# Antibody mutations at the surface of a stress-response A/B barrel protein

The target is a stress-response A/B barrel domain-containing protein from Tremellomycetes.

Target sequence: MNPVTHIVSFKFNAKASADDQAGLYRALLNLKDACKKDGKPYILSAKGGRQISKEPFHHDMQIGFILEFASSEDLDYYCDHDEAHQAFIKEWAVPERGICDGVVVLDFEEGWKGA

Starting antibody Fv, numbered sequentially along each chain: VH: EVQLLESGGGLVQPGGSLRLSCAASGFVMWPHGVSWVRQAPGKGLEWVSAIIGDGDETYYADSVKGRFTISRDNSKNTLYLQMNSLRDEDTAVYYCAKLSVRGRRYRLADWGQGTLVTVSS VL: DIQMTQSPSSLSASVGDRVTITCQASQDIDDNLNWYQQRPGKAPKLLIFEADELYTGVPSRFSGSGSGTDFTFTISSLQPEDIATYYCQQTYEFPWTFGQGTKLEIK

Backbone model:
């Protein structure tokens, strides 16, 4: 099994307050501690920050995160079953919450040879 | 604890309309794709429609294009299938299913128990 | 459209037997192949995805293999609760399509 890197970034709408943005940021980083599988944390690392690239290819994303998982099975559990992750989505990311205008997600395993 | 509950099935005449609902609980529907699959009595599974992506992109089997419309209401955590111009061959149990995905590799991870639609004169 | 052809259409086997079902795609679908089980009177459930990945909670006696156009589903030791119809499905391109199904019975 190969480790998986989960990259996620958010674009806030113009009405998202500073408190809304900070709340989402902290809540996502807290998932490392809050997400449990069989009562144990399974996210290997989580880090994030503000978008600071000067290159124009950011598509208006304003914050980004990198989460590391030990396997694709752990990532599948995170996406499909984890209750803390589902609570995060419901509180912060759903369109009805009204603070996000976009989300980009990239997941990859190391070891791809390019062909 | 993912649960999907279909409703709105029943008896309808050819040319009629029905709207199916699928209420989701135990997960937030919005970040996931969802799909309708049907099964005519004594027959196999037939994919009908899916709604996926952050823009709610919709896709249909050729047999239902122009007659069926998939939609969802994220505030109610509910998927819909509007079925118009119904035909005898639309008679089936209709299942809704939560999609799981890796890249563009989709699968129907969790299924409801189905609702029966009967189209008969 | 991609057509999925399962073989056999039905089979009977004894408890403890090794059971093999095949699925052939009409074009290369890489590993975009899922296997589902439908017990009589029940909704389908996912067993195998990406040709050979076991879905969570599915017993290890179930397995899948293959890529491209030819795929195999195996039950290593048949159990009484495995009476069901089994379907393959491609999700390589729309419209998504299922095989016609394989009905498995216990002798």
């Amino acid at each position: 099994m190969n480790p998986v890197t989960h990259i996620v970034s958010f674009k806030f709408n113009a009405k998202a307050s500073a408190d809304d943005q900070a709340g989402l940021y902290r809540a996502l980083l807290n998932l490392k501690d809050a997400c449990k599988k069989d009562g144990k944390p399974y996210i290997l690392s989580a880090k994030g920050g503000r978008q600071i690239s000067k290159e124009p290819f950011h598509h208006d994303m304003q914050i980004g995160f990198i989460l590391e998982f030990a396997s694709s099975e752990d990532l599948d559990y995170y996406c499909d079953h984890d209750e803390a992750h589902q609570a995060f989505i419901k509180e912060w990311a759903v369109p009805e919450r009204g603070i996000c205008d976009g989300v980009v997600v990239l997941d990859f395993e190391e070891g791809w040879k390019g062909a | 604890e993912v649960q999907l509950l279909e409703s709105g099935g029943g008896l309808v005449q050819p040319g009629g309309s029905l709207r199916l609902s699928c209420a989701a609980s135990g997960f937030v529907m919005w970040p996931h794709g969802v799909s309708w699959v049907r099964q005519a009595p004594g027959k196999g599974l037939e994919w009908v429609s899916a709604i996926i992506g952050d823009g709610d992109e919709t896709y249909y089997a050729d047999s239902v294009k122009g007659r069926f419309t998939i939609s969802r209401d994220n505030s109610k955590n509910t998927l819909y299938l509007q079925m118009n111009s119904l035909r005898d061959e639309d008679t089936a149990v209709y299942y809704c299913a939560k999609l799981s995905v890796r890249g563009r590799r989709y699968r129907l991870a969790d299924w409801g128990q189905g609702t029966l639609v009967t189209v008969s004169s | 459209d991609i057509q999925m052809t399962q073989s056999p259409s039905s089979l009977s086997a004894s408890v403890g037997d090794r059971v093999t079902i095949t699925c052939q795609a009409s074009q290369d679908i890489d590993d975009n192949l899922n296997w589902y089980q439908q017990r009589p009177g029940k909704a389908p459930k996912l067993l195998i995805f990406e040709a050979d990945e076991l879905y969570t909670g599915v017993p290890s006696r179930f397995s899948g293999s293959g890529s491209g156009t030819d795929f195999t589903f195996t039950i290593s030791s048949l159990q009484p609760e495995d009476i069901a119809t089994y379907y393959c499905q491609q999700t390589y391109e729309f419209p998504w399509t299922f095989g016609q199904g394989t009905k498995l019975e216990i002798k």

Binding has not been measured, so every structure and outcome here is a computed prediction.

## The VH loops

Round 1. What do leucine in place of VH Trp30 and lysine in place of VH Pro31 do?

Result: The pair scores below the starting design, which is kept. Trp30 lies against target Ala93, Val94 and Pro95, and Pro31 against target Ile89. The mutant cannot be placed reliably. A smaller side chain and a new charge may suit this nonpolar patch poorly, though their effects are not separated.

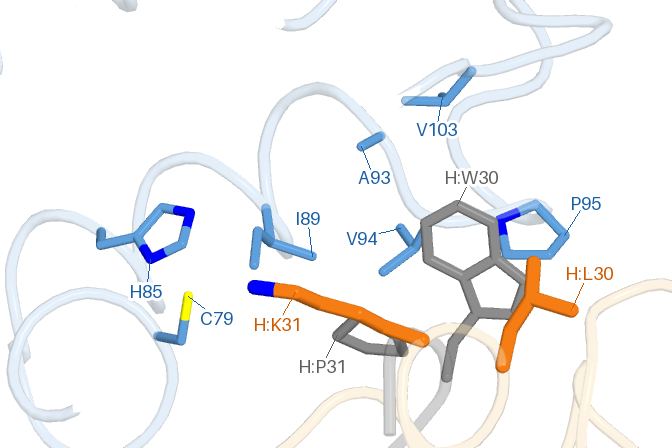
Leucine in place of VH Trp30 and lysine in place of VH Pro31 near target Ile89, Ala93, Val94 and Pro95, with old side chains gray, new ones orange and target residues blue. In every panel, a dashed line is a polar contact in that particular model; the text goes by what most predictions agree on, which may be fewer bonds.

Round 2. What about tyrosine in place of VH His32, with phenylalanine in place of both VH Val34 and VH Ser100?

Result: The modelled interface improves, and all three mutations carry forward. His32 only grazes the target, whereas Tyr32 hydrogen-bonds to target Gln86 and the backbone of Cys79. Phe100 gives up serine's hydrogen bond to target Asp80 and rests against Asp76 and Asp80. Position 34 has no steady contact either way. This round alone cannot assign the credit.

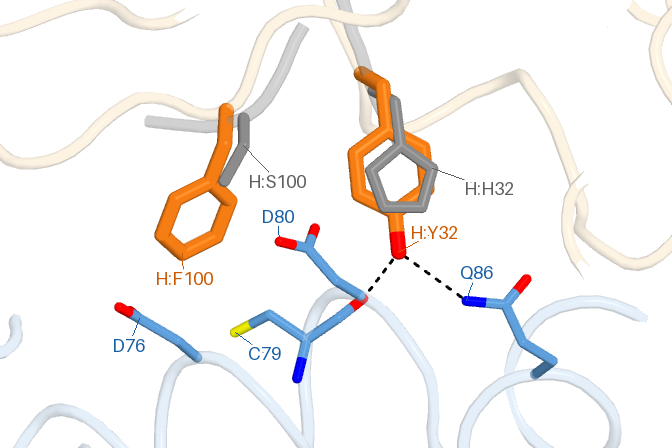
Tyrosine in place of VH His32 and phenylalanine in place of VH Ser100, with target Asp76, Cys79, Asp80 and Gln86.

## CDR-L2 and its surroundings

Round 3. How do serine in place of VL Glu53 and leucine in place of VL Thr56 fare?

Result: They come out ahead in the prediction and join the best design so far. Thr56 merely brushes target Glu73, while Leu56 settles against the rings of target Tyr77 and His81, a plausible source of the gain. Position 53 has no steady contact before or after, although removing a negative charge may also help against this acidic surface.

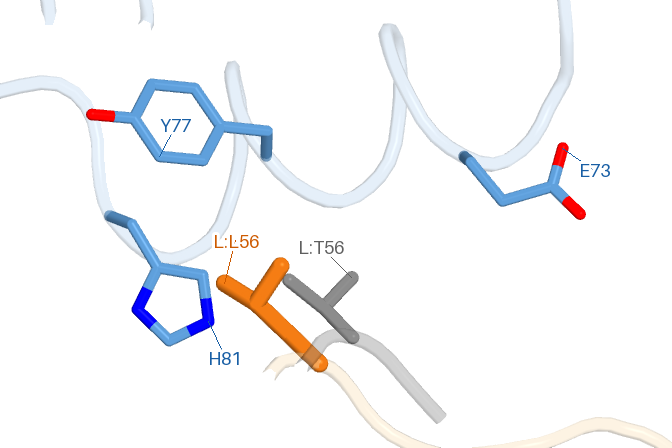
Leucine in place of VL Thr56, with target Glu73, Tyr77 and His81.

Round 4. What happens with leucine in place of VL Tyr55?

Result: Predicted affinity is lower, so Tyr55 stays. Its light contact with target His81 disappears, and neighbouring VL Leu56 also loses its packing against that histidine. The tyrosine may therefore help hold this part of the loop in position.

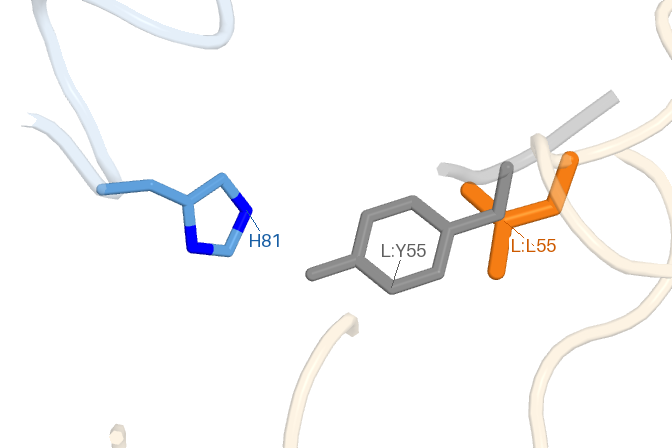
Leucine in place of VL Tyr55, with target His81.

Round 5. What comes of combining leucine in place of VH Phe27, phenylalanine in place of VH Arg107 and lysine in place of VL Phe49?

Result: The combination is inferior by the score and is dropped. Position 107 loses its salt bridge to target Asp76, while Lys49, in the VL framework, forms one where phenylalanine made only faint contact. Position 27 still just grazes target Gln86. Asp76 thus keeps a positive partner, and the contacts do not reveal which mutation is costly.

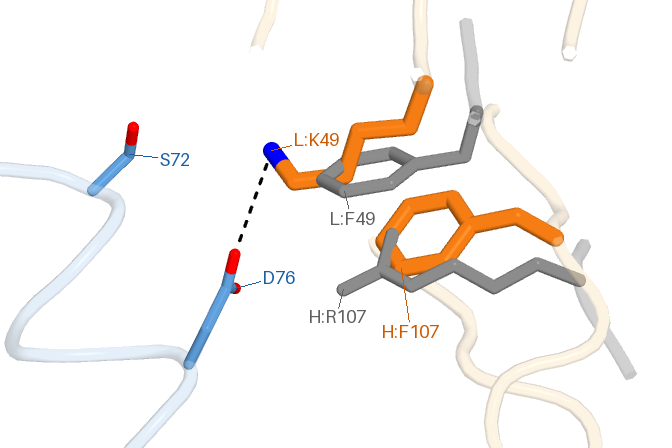
Lysine in place of VL Phe49 and phenylalanine in place of VH Arg107, with target Ser72 and Asp76.

## CDR-H1 and the arginines of CDR-H3

Round 6. How does the design respond to tyrosine in place of VH Phe27 and isoleucine in place of VH Tyr32?

Result: It falls far behind in the prediction, and neither mutation is kept. No reliable binding arrangement emerges. Phe27 only skims target Gln86, but Tyr32 makes hydrogen bonds to target Cys79 and Gln86 that an isoleucine side chain cannot supply. That is the likelier cause, though it is not isolated here.

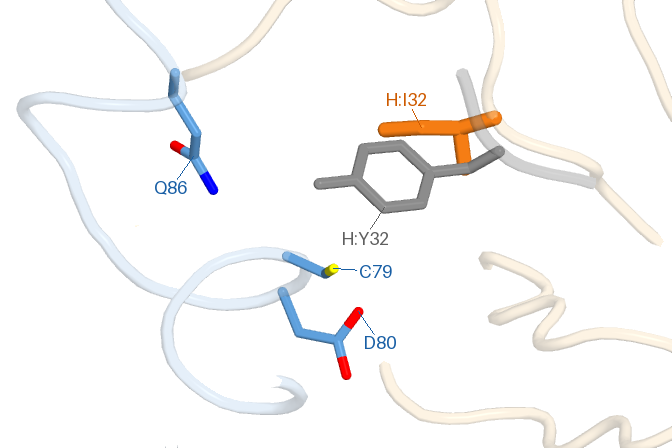
Isoleucine in place of VH Tyr32, with target Cys79, Asp80 and Gln86.

Round 7. What is the effect of tyrosine in place of VH Arg102?

Result: The mutant scores far below the best design so far and is discarded. Arg102 forms a salt bridge with target Asp76, and with tyrosine the antibody's placement becomes uncertain. This single mutation suggests that the site needs arginine's charge or flexible reach.

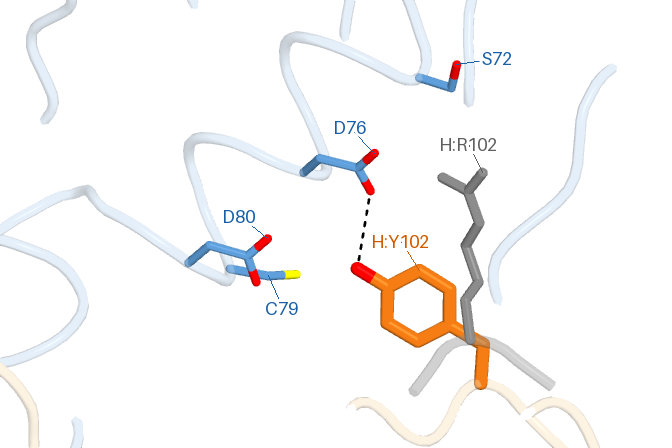
Tyrosine in place of VH Arg102, with target Ser72, Asp76, Cys79 and Asp80.

Round 8. What follows from leucine in place of VH Val28, phenylalanine in place of VH Arg107 and aspartate in place of VL Tyr55?

Result: Predicted affinity is much lower, and none is retained. Val28 nestles against target Ile89 and Lys90, its backbone hydrogen-bonded to Gln86. Arg107 pairs with target Asp76, and Tyr55 brushes target His81. The mutant gives no dependable complex, so altered shape, lost charge and an added acid all remain possible causes.

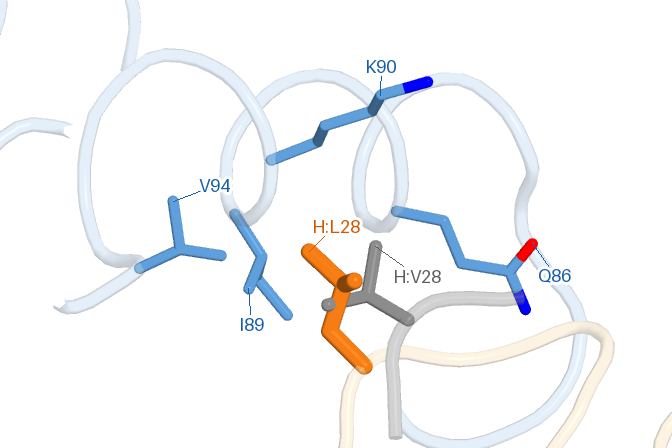
Leucine in place of VH Val28, with target Gln86, Ile89, Lys90 and Val94.

Round 9. What about arginine in place of VH Phe27 and isoleucine in place of VL Phe49?

Result: The modelled interface deteriorates, so both phenylalanines stay. Where Phe27 only skims target Gln86, Arg27 packs against it, forms a salt bridge with target Glu83 and hydrogen-bonds to the His81 backbone. Position 49 remains marginal. Some packing is gained elsewhere, but VH Val28 loses its hydrogen bond to target Gln86, VH Trp30 its contact with target Val103, and VH Lys98 its salt bridge to target Asp80. These losses may outweigh the gains.

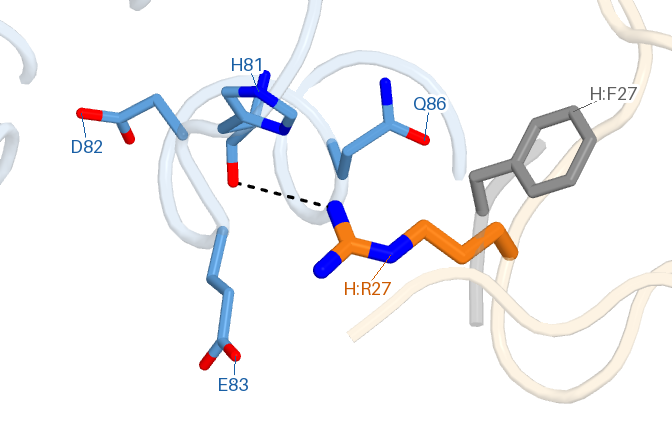
Arginine in place of VH Phe27, with target His81, Asp82, Glu83 and Gln86.

Round 10. What does glycine in place of VH Arg107 do?

Result: The prediction is about level, and Arg107 is kept. Its salt bridge to target Asp76 vanishes, along with some packing by other residues against target Tyr77, Asp80 and Val103. The contacts do not explain this tolerance, but losing that bridge alone probably does not account for rounds 5 and 8.

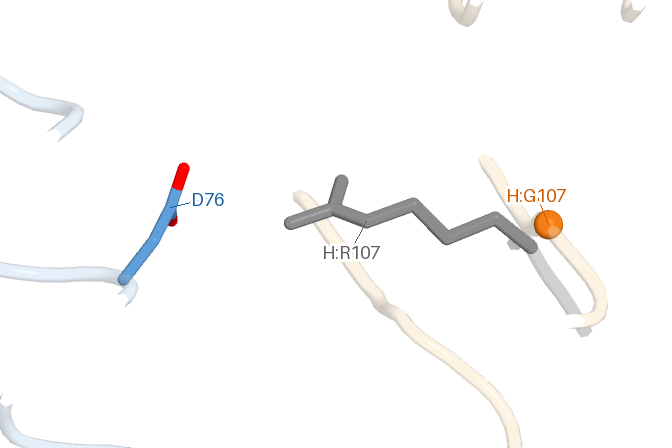
Glycine in place of VH Arg107, with target Asp76.

## Around target Asp80 and along the VH loops

Round 11. How does arginine in place of VH Lys98 fare?

Result: It is superior by the score and carries forward. Lys98 has a salt bridge to target Asp80 and a hydrogen bond to its backbone, while Arg98 makes only slight contact. However, VH Arg107 gains a bridge to Asp80, and VH Phe100 and VL Tyr55 now pack against target His81, with Phe100 leaving Asp76. The benefit may come from this rearrangement.

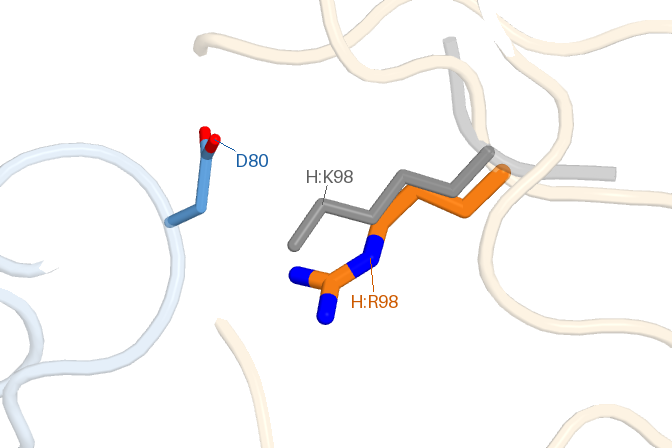
Arginine in place of VH Lys98, with target Asp80.

Round 12. And tyrosine in place of VH Arg98?

Result: This comes out far behind in the prediction, so arginine stays. Although Arg98 hardly contacts target Asp80, the tyrosine mutant cannot be placed with confidence. Since both lysine and arginine support a complex, the position probably favors a flexible, positive side chain over a neutral ring.

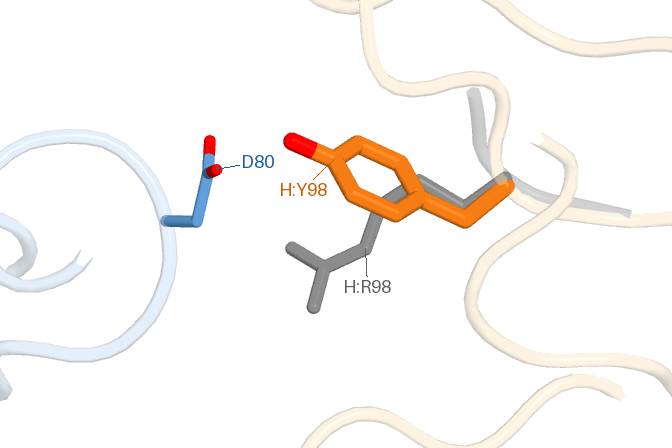
Tyrosine in place of VH Arg98, laid onto the earlier design's pose, with target Asp80.

Round 13. What happens with isoleucine in place of VH Met29 and arginine in place of VH Gly103?

Result: Predicted affinity is about the same, and neither is adopted. Position 29 has no steady contact in either form. Arg103 adds a salt bridge to target Glu109, but VH Arg107 loses its bridge to target Asp80, so the two effects may cancel.

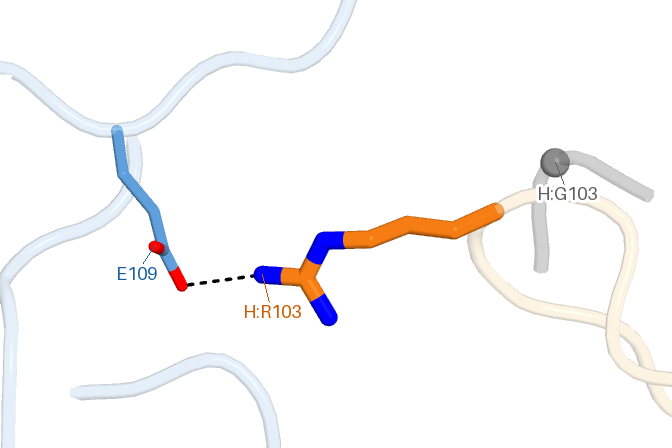
Arginine in place of VH Gly103, with target Glu109.

Round 14. What is the effect of histidine in place of VH Tyr32, restoring the starting residue?

Result: The reversion scores below the best design so far, and Tyr32 remains. The hydrogen bonds to target Gln86 and the Cys79 backbone give way to a faint touch on Cys79, although VH Val28 gains packing against Gln86. This isolates a benefit of tyrosine, probably the reach of its hydroxyl.

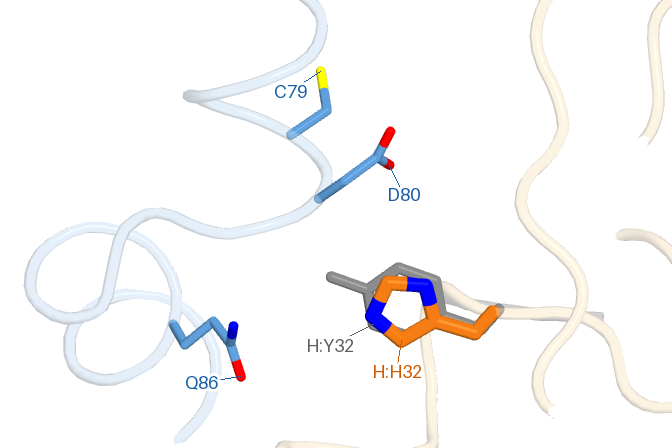
Histidine in place of VH Tyr32, with target Cys79, Asp80 and Gln86.

Round 15. What does arginine in place of VH Gly103 do alone?

Result: It scores about level, so glycine stays. Neither residue makes steady contact with the target here, which suggests that the bridge to target Glu109 in round 13 is not dependable.

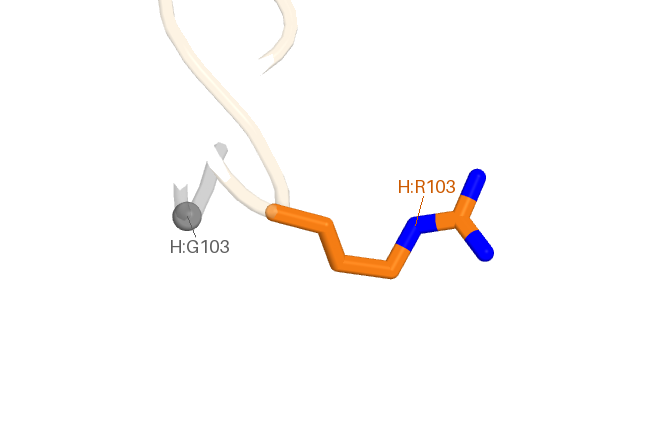
Arginine in place of VH Gly103, with no target residue close enough to be drawn.

Round 16. What is the effect of serine in place of VH Phe100, restoring the starting residue?

Result: Predicted affinity is higher, and serine is adopted. Packing against target Asp80 and His81 gives way to a hydrogen bond to Asp80. VH Arg98 now hydrogen-bonds to that aspartate's backbone, and VL Tyr55 trades packing for a hydrogen bond to His81, while VH Arg107 loses its Asp80 bridge. A small hydroxyl side chain seems to suit this polar spot, at least alongside Arg98, so round 2 may have gained despite Phe100.

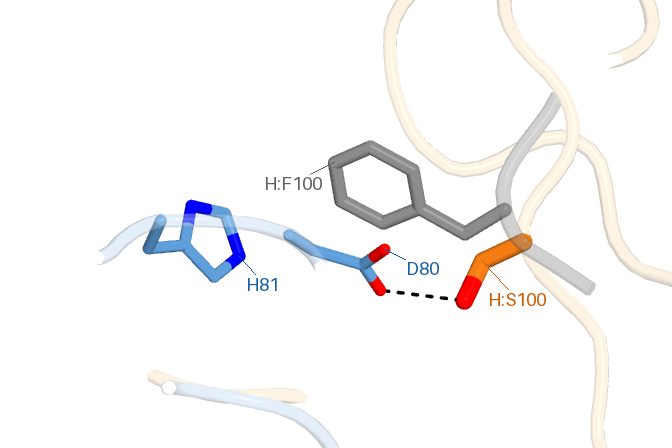
Serine in place of VH Phe100, with target Asp80 and His81.

## The whole interface

The best design overall comes from round 16 and scores far above the start. It differs by VH Tyr32, Phe34 and Arg98 and VL Ser53 and Leu56.

Final sequence: VH: EVQLLESGGGLVQPGGSLRLSCAASGFVMWPYGFSWVRQAPGKGLEWVSAIIGDGDETYYADSVKGRFTISRDNSKNTLYLQMNSLRDEDTAVYYCARLSVRGRRYRLADWGQGTLVTVSS VL: DIQMTQSPSSLSASVGDRVTITCQASQDIDDNLNWYQQRPGKAPKLLIFEADSLYLGVPSRFSGSGSGTDFTFTISSLQPEDIATYYCQQTYEFPWTFGQGTKLEIK

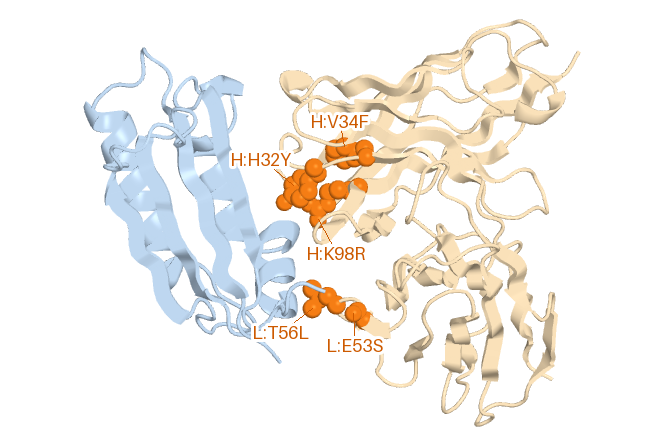
The final complex, with the target pale blue, the binder pale orange and side chains that differ from the start as orange spheres.

What does this target want from a binder? At target Asp76 and Asp80, the predictions favor positive charge and hydrogen-bond donors: VH Arg102, Arg98 and Ser100. VH Arg107 also pairs with Asp76 but appears less important. VH Tyr32 supplies a long-reaching hydroxyl for target Cys79 and Gln86.

Beside this polar centre, the predictions favor nonpolar VH Val28, Trp30 and Pro31 over the patch around target Ile89 and Val94. They also favor VL Leu56 against target Tyr77 and His81, supported by VL Tyr55. Of these five, only Tyr55 is tested alone.

The predictions argue against tyrosine at VH 98 or 102, phenylalanine at VH 100 alongside Arg98, and shorter replacements for VH Tyr32 or VL Tyr55. Designs with new salt bridges from VH 27, VH 103 or VL 49 bring no predicted gain, so a new contact should be weighed against the contacts lost with it.